Side-chain replacements in a minibinder against DNA-deoxyinosine glycosylase

The target is DNA-deoxyinosine glycosylase from Bacillota.

Target sequence: MCKRIVGLDPIVFKDSRVLILGSMPSVISLKEQMYYANKTNRFWKVLEAIYQENDKIKLLKTSHIALWDICHSCIRKTSADSEIKDIEPNDIQELLNRYKNIEKVICNGRTSQNTMQKYFPNIQTVYCPSTSSANARFSLEQLIEIYKKEIYE

Starting binder sequence: DEEEEERILAAFREFLARYLEENPGIENDALQRRFSWLFKRFLKRQGLIADDGEEEEPPPGFQSFDDDFAKYLPIFRQLRKELAEALQ

Predicted complex (target, then binder):
Amino acid sequence: MCKRIVGLDPIVFKDSRVLILGSMPSVISLKEQMYYANKTNRFWKVLEAIYQENDKIKLLKTSHIALWDICHSCIRKTSADSEIKDIEPNDIQELLNRYKNIEKVICNGRTSQNTMQKYFPNIQTVYCPSTSSANARFSLEQLIEIYKKEIYE
Amino acid sequence: DEEEEERILAAFREFLARYLEENPGIENDALQRRFSWLFKRFLKRQGLIADDGEEEEPPPGFQSFDDDFAKYLPIFRQLRKELAEALQ
């Protein structure tokens, strides 16, 4: 009935400069074992527009972007349920200690920002609007502008 | 290339089978947590990436911490997907 799910491994390189965090991968992302695999999520469209590269790993390597999620594991009742229980967080601080070139931590969505504030209040983060299609407040063009600004600053 | 990738896949599956024999009763979530570390350790032992001398088990969920691992991320993703499917 309720099932403990385990999130994705980080994608991170020694020369990564920006870490972008979500809270927990979607069901489709877990099935495909790739961040933001749901075709409706605009994350990759945003990065591909900024960097003009379609190969996701090559894009991350050449842009110096690392990806992870805050929740290592949690209990989720259904795939459609937004309520996440019994969060076991990933050790974001240890990642930053090992990857000293990471100088900025961006939260993809308000849930990610709130979760970082709860578990890692001493880690400075920057908020960006969620790239999920459920976030109807922001167009693709607005997301491109916001993410580009925060990644480059 | 494809031939080298198939050789690496086969060799890692054998490495993993041996690891599981040496760690009977490992929980599914524990295996998932240390999978990236196991693959990195395998790559070091195969001489495919530089041995950085790091032997401590990393925190769960970490992937490789060097650029040489990036070359093998497509293979890792395939193996990770196979693991997730097998553990369902």
């Amino acid at each position: 009935m309720c099932k403990r799910i385990v999130g994705l491994d980080p994608i991170v390189f020694k020369d990564s400069r920006v870490l972008i965090l979500g809270s927990m991968p979607s069901v489709i992302s877990l099935k495909e074992q790739m961040y933001y695999a749901n075709k409706t999520n605009r994350f990759w469209k945003v990065l591909e527009a900024i960097y003009q590269e379609n190969d996701k790993i090559k894009l991350l390597k050449t842009s110096h972007i690392a990806l992870w999620d805050i929740c290592h594991s949690c209990i989720r009742k259904t795939s459609a349920d937004s309520e996440i229980k019994d969060i076991e967080p990933n050790d974001i601080q240890e990642l930053l200690n090992r990857y000293k070139n990471i100088e900025k931590v961006i939260c993809n969505g308000r849930t990610s920002q709130n979760t970082m504030q709860k578990y890692f209040p001493n880690i400075q983060t920057v908020y960006c609007p969620s790239t999920s299609s459920a976030n109807a407040r922001f167009s693709l063009e607005q997301l491109i502008e916001i993410y580009k600004k925060e990644i480059y600053e | 290339d494809e031939e080298e990738e198939e050789r690496i896949l086969a060799a890692f599956r054998e490495f993993l089978a041996r690891y599981l024999e040496e760690n009977p009763g490992i929980e599914n979530d524990a295996l998932q947590r240390r999978f990236s570390w196991l693959f990195k350790r395998f790559l070091k032992r195969q001489g495919l990436i530089a041995d950085d001398g790091e032997e401590e088990e990393p925190p769960p969920g970490f992937q490789s911490f060097d650029d040489d691992f990036a070359k093998y991320l497509p293979i890792f993703r395939q193996l990770r997907k196979e693991l997730a499917e097998a553990l369902q």

All structures and changes in binding described here are computational predictions, with no laboratory measurement behind them.

The first mutant, L73Y in the binder's third helix, is predicted to bind much more tightly than the starting design, which cannot be placed reliably on the target. Tyr73 rests against the target's Ile11, Met34 and Ile57 and hydrogen bonds to the backbone of target Gln33. Tyrosine probably suits this spot because its ring covers nonpolar side chains while its hydroxyl reaches a polar partner, which leucine cannot do. L73Y is carried forward.

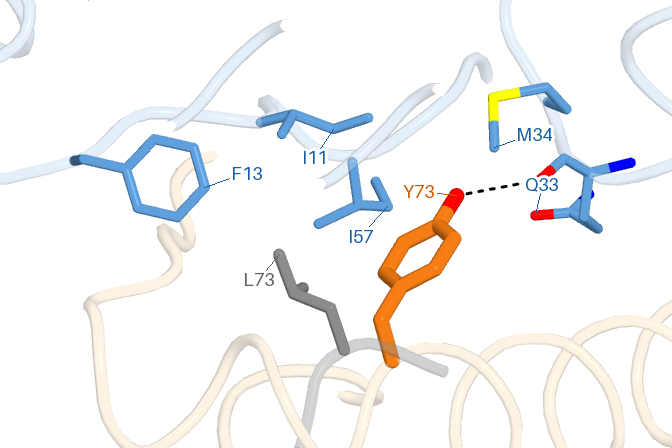
L73Y with target Ile11, Phe13, Gln33, Met34 and Ile57, showing the old side chain in gray, the new one in orange and target residues in blue. These views use one predicted model apiece and draw its polar contacts as dashes; the text follows the consensus of the predictions, so the two can differ.

With Y73V at the same position, predicted affinity is far lower, and the binder again has no dependable placement. Valine is nonpolar but short, with neither the ring that lies against the target's Ile11, Met34 and Ile57 nor a hydroxyl. Together with the leucine result, this suggests that hydrophobicity alone is not enough here. Tyr73 stays.

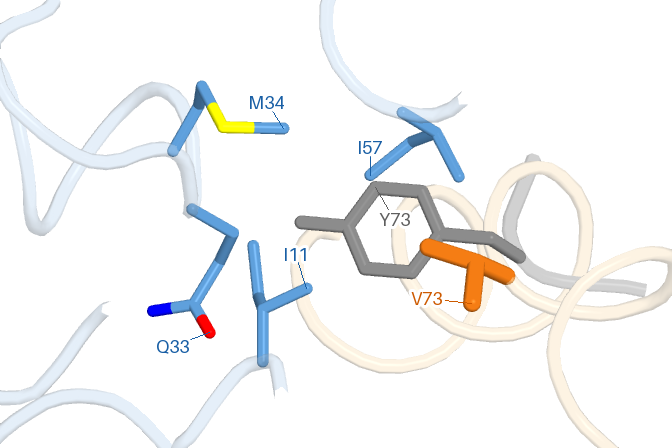
Y73V with target Ile11, Gln33, Met34 and Ile57.

P59F, in the loop before the binder's third helix, leaves predicted affinity about the same as in the best design so far. Pro59 only grazes target Glu94, whereas Phe59 lies against both that residue and target Arg98. These flexible, charged side chains may offer a ring little nonpolar surface to bury. The replacement is not kept.

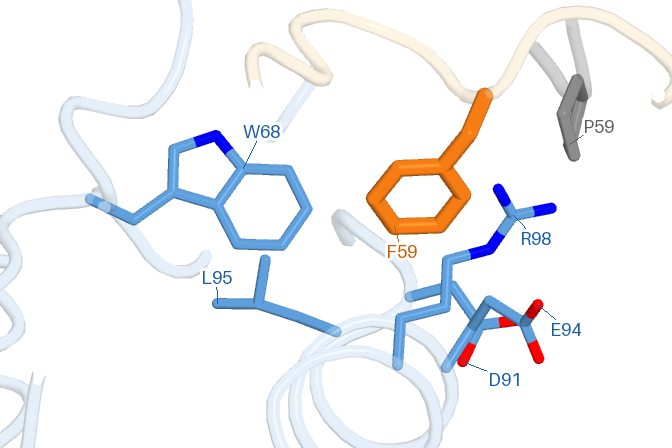
P59F with target Trp68, Asp91, Glu94, Leu95 and Arg98.

Further along the loop, Q63V is computed to be neutral. Gln63 brushes the target's Asp9 and Pro10, and Val63 is just as loosely engaged with its Val12 and Tyr99. Elsewhere, the backbone of binder Ser64 gains a hydrogen bond to target Tyr99 and binder Phe65 meets target Phe13, while binder Glu54 loses a salt bridge to target Arg98. These shifts may cancel out, and Gln63 is retained.

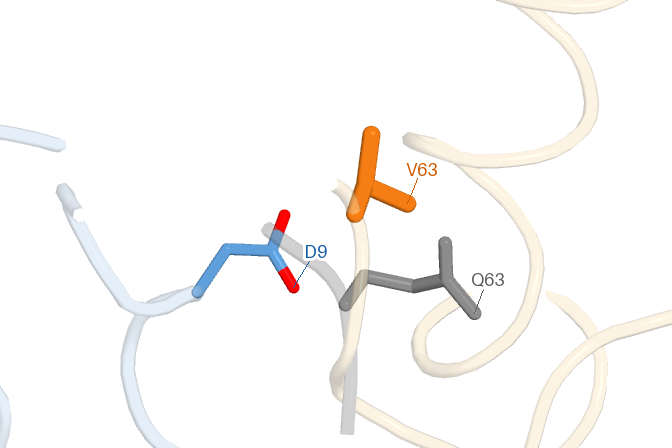
Q63V with target Asp9.

The third-helix mutant R77H is predicted to bind about as tightly as the best design so far. Arg77 forms both a salt bridge and a hydrogen bond to the backbone at target Glu32. Histidine keeps the hydrogen bond and trades the salt bridge for contact with target Gln33. Binder Ala84 also settles against that glutamine, and binder Phe65 takes over from Ala70 against target Phe13. The new contacts may offset the lost charge pair. Arg77 remains.

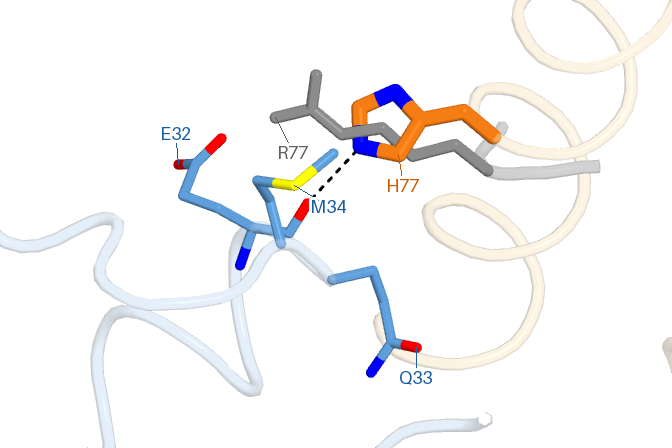
R77H with target Glu32, Gln33 and Met34.

One helical turn later, K81W is computed to be strongly unfavorable. Lys81 lies along the target's Glu32 and Gln33 and pairs its charge with the glutamate. The tryptophan mutant gives no trustworthy complex to inspect, so the lost positive charge and the bulk of the indole are both possible causes. Lys81 is kept.

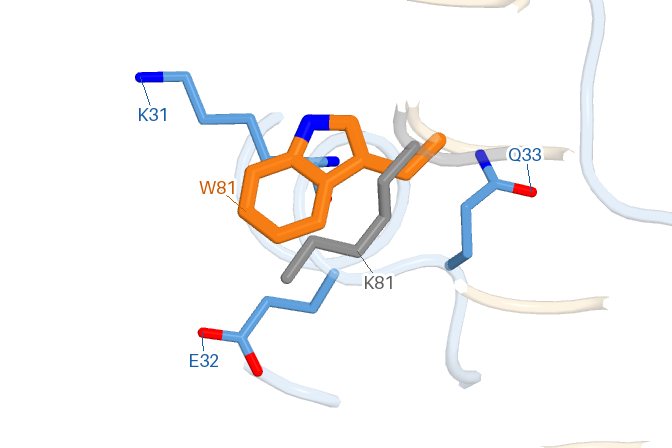
K81W with target Lys31, Glu32 and Gln33.

Predicted affinity is higher with A84Y, near the end of the same helix. Ala84 scarcely reaches target Gln33, while Tyr84 extends to Leu30 and Lys31 on a target helix. The ring probably buries the leucine and the hydrocarbon part of the lysine, surface that a methyl group leaves uncovered. A84Y joins L73Y in the best design so far.

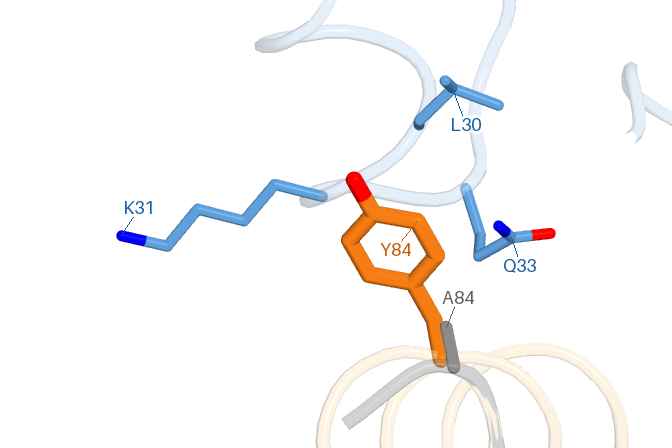
A84Y with target Leu30, Lys31 and Gln33.

The loop replacement F62L makes no appreciable difference to predicted binding. Phe62 sits among the target's Pro10, Trp68, Glu94, Leu95 and Arg98, and leucine still reaches Trp68, Glu94 and Leu95. Binder Phe65 also gains a backbone hydrogen bond with target Val12, and binder Asp67 is no longer near the like charge of target Asp15. A smaller hydrophobic residue seems adequate, perhaps helped by those adjustments. Phe62 stays.

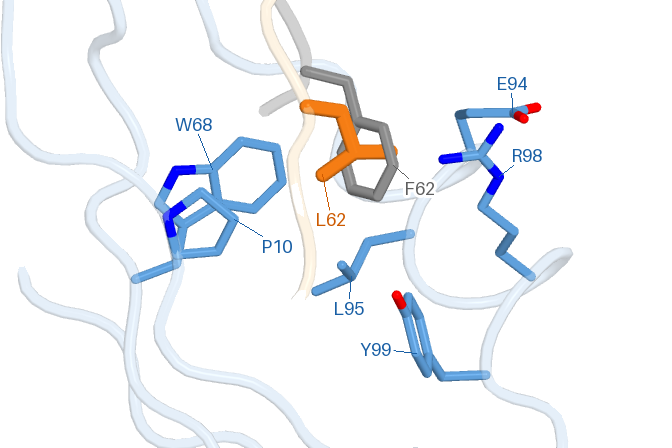
F62L with target Pro10, Trp68, Glu94, Leu95, Arg98 and Tyr99.

A mutant combining S64A and F65I in the loop is predicted to bind far more tightly. Ala64 exchanges serine's hydrogen bond to target Tyr99 for nonpolar contact with that residue. Where Phe65 leans only on target Asp9, Ile65 lies along the target's Asp9, Pro10 and Ile11, and its backbone hydrogen bonds to the backbones of target Pro10 and Val12. Binder Asp67 also ends up clear of target Asp15.

Isoleucine branches at its beta carbon and favors an extended backbone, which may help the two chains pair. Neither replacement is tried alone, so the gain belongs to the pair, and both are carried forward.

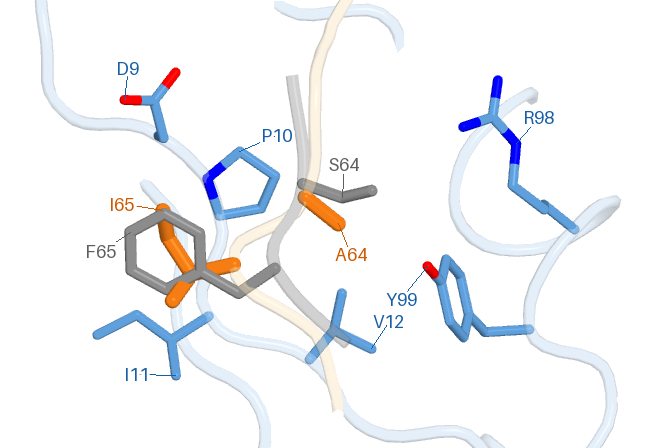
S64A and F65I with target Asp9, Pro10, Ile11, Val12, Arg98 and Tyr99.

Q63E in the loop and Y84V in the third helix together lower predicted affinity. Glu63, like glutamine, only skims the target's Asp9 and Pro10. Val84 gives up tyrosine's contacts with target Leu30 and Lys31 for a faint touch on target Gln33. Binder Arg80 gains a hydrogen bond to that glutamine, but binder Asp67 is again near target Asp15. Losing the ring is a plausible cause, although the added negative charge near target Asp9 could also contribute. Neither replacement is kept.

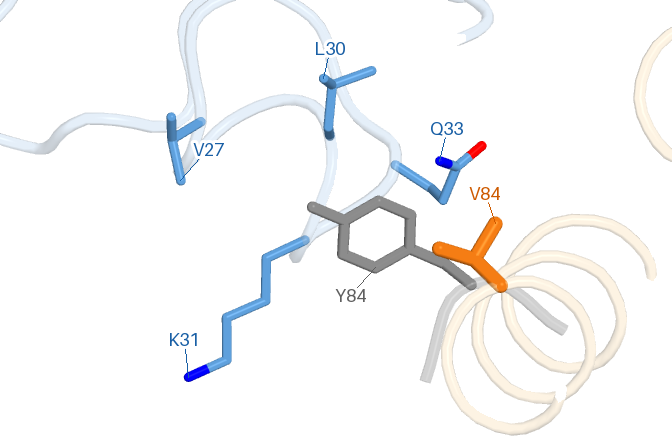
Y84V with target Val27, Leu30, Lys31 and Gln33.

R80E, a charge reversal in the third helix, is computed to be unfavorable. Both side chains rest against target Gln33, but Glu80 brings a negative charge close to target Asp9, and repulsion between them probably contributes. Binder Asp29 also loses contact with target Arg4. Arg80 is retained.

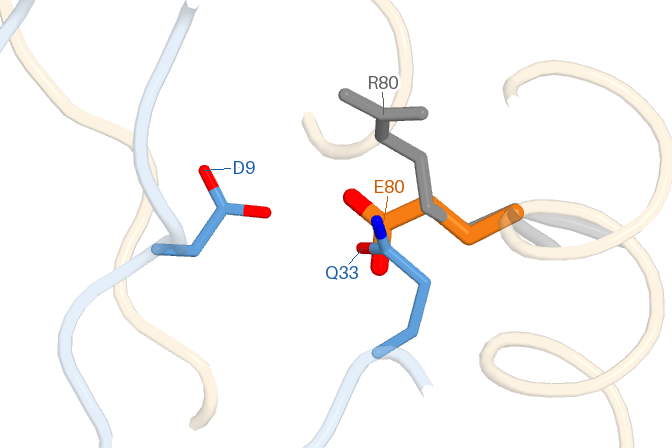
R80E with target Asp9 and Gln33.

The loop mutant carrying A64Y and I65L is predicted to bind more weakly than the best design so far. Tyr64 contacts target Tyr99 as alanine does, finding no new partner for its extra bulk. Leu65 keeps target Ile11 and the backbone bond to target Val12, and adds target Phe13. However, it loses the target's Asp9 and Pro10, including the backbone bond to the proline. Leucine's different branching or tyrosine's size may shift the loop. Ala64 and Ile65 stay.

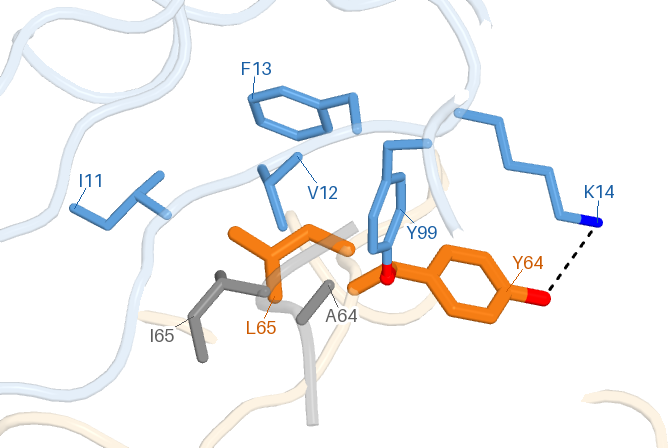
A64Y and I65L with target Ile11, Val12, Phe13, Lys14 and Tyr99, the old binder superimposed on the new pose.

With R80L in the third helix and Q88D at the binder's C-terminus, predicted affinity is much lower. Leu80 still meets target Gln33. Asp88 forms a salt bridge and a backbone hydrogen bond with target Lys3, which Gln88 hardly reaches. These contacts do not explain the drop, and it cannot be assigned to either replacement. Both are discarded.

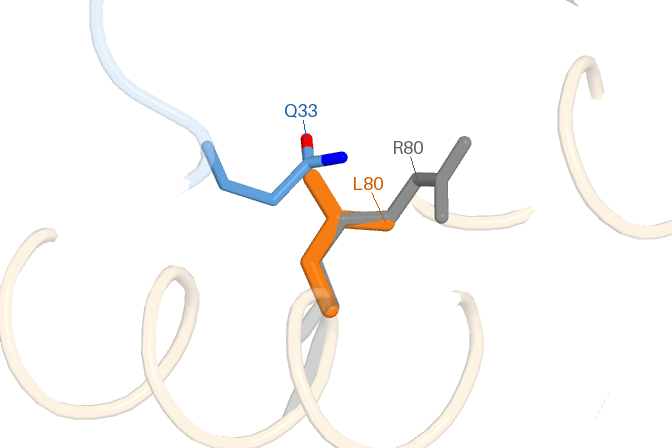
R80L with target Gln33.

In the loop, F62D is computed to be unfavorable. Asp62 still touches target Trp68, and its backbone hydrogen bonds to target Arg98, but the rest of phenylalanine's packing is gone. Binder Ala64 also comes away from target Tyr99. Since leucine is tolerated here, the likely problem is a short, charged side chain on a partly hydrophobic patch that also includes target Glu94. Phe62 remains.

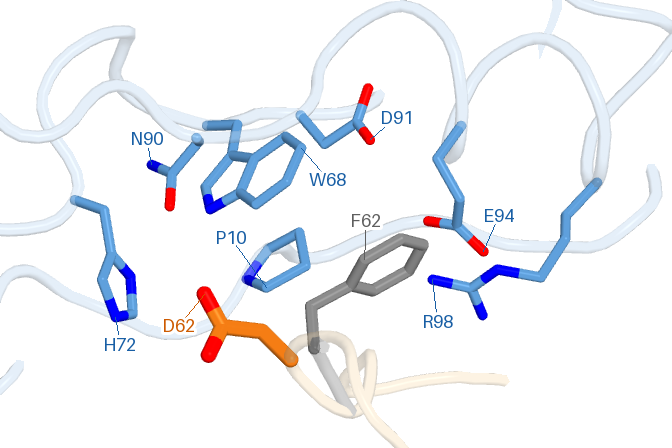
F62D with target Pro10, Trp68, His72, Asn90, Asp91, Glu94 and Arg98.

The third-helix mutant R77M is predicted to bind more weakly. Methionine preserves the contact that Arg77 now makes with target Gln33, but loses the salt bridge to target Glu32 and the hydrogen bond to its backbone. Histidine keeps that hydrogen bond at no evident cost in an earlier design, which suggests that it matters more than the charge. Arg77 is kept.

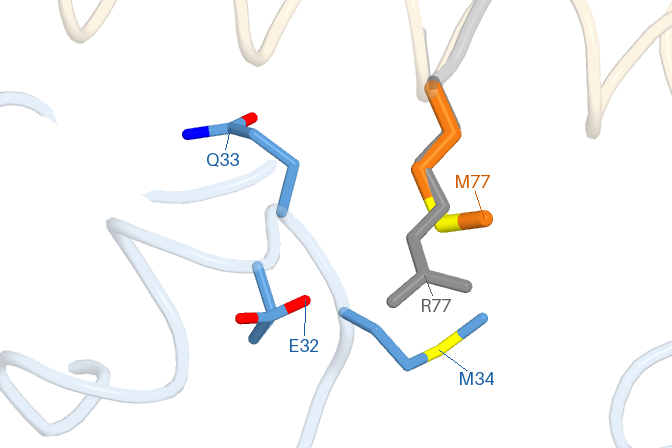
R77M with target Glu32, Gln33 and Met34.

The best design overall carries S64A, F65I, L73Y and A84Y. It has a confidently modelled interface and is predicted to bind far more tightly than the starting design.

Final binder sequence: DEEEEERILAAFREFLARYLEENPGIENDALQRRFSWLFKRFLKRQGLIADDGEEEEPPPGFQAIDDDFAKYYPIFRQLRKELYEALQ

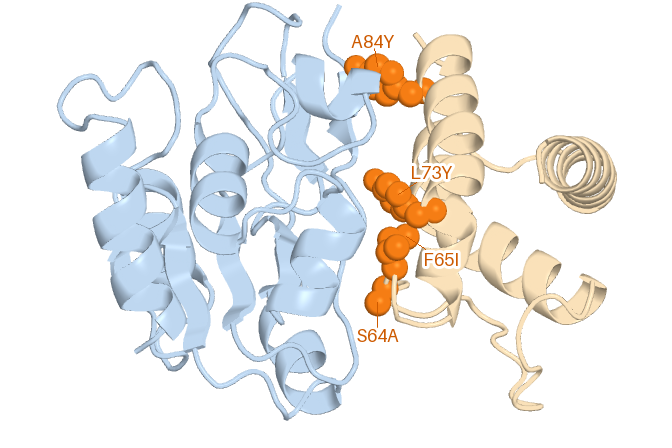
The whole final complex, with the target in pale blue, the binder in pale orange and side chains that differ from the start as orange spheres.

Along the binder's third helix, the predictions favor tyrosine at 73, covering the target's Met34 and Ile57 while bonding to its Gln33 backbone, and a large side chain such as tyrosine at 84 to reach its Leu30 and Lys31. Between these, they favor a hydrogen bond donor at 77 and lysine at 81, both facing target Glu32, with arginine at 80 against target Gln33.

In the binder's loop, they favor phenylalanine or leucine at 62 against the target's Trp68 and Leu95, and the combination of Ala64 and Ile65, with backbone pairing to target Pro10 and Val12. Binder Asp29, Gln32, Arg33 and Ser36 in the second helix and Asp67 in the loop also contact the target, but their preferences are untested.

The predictions argue against acidic residues at binder positions 62 and 80, leucine or valine at 73, methionine at 77 and tryptophan at 81. They also disfavor the pairs Q63E with Y84V, A64Y with I65L, and R80L with Q88D, the last despite its extra salt bridge.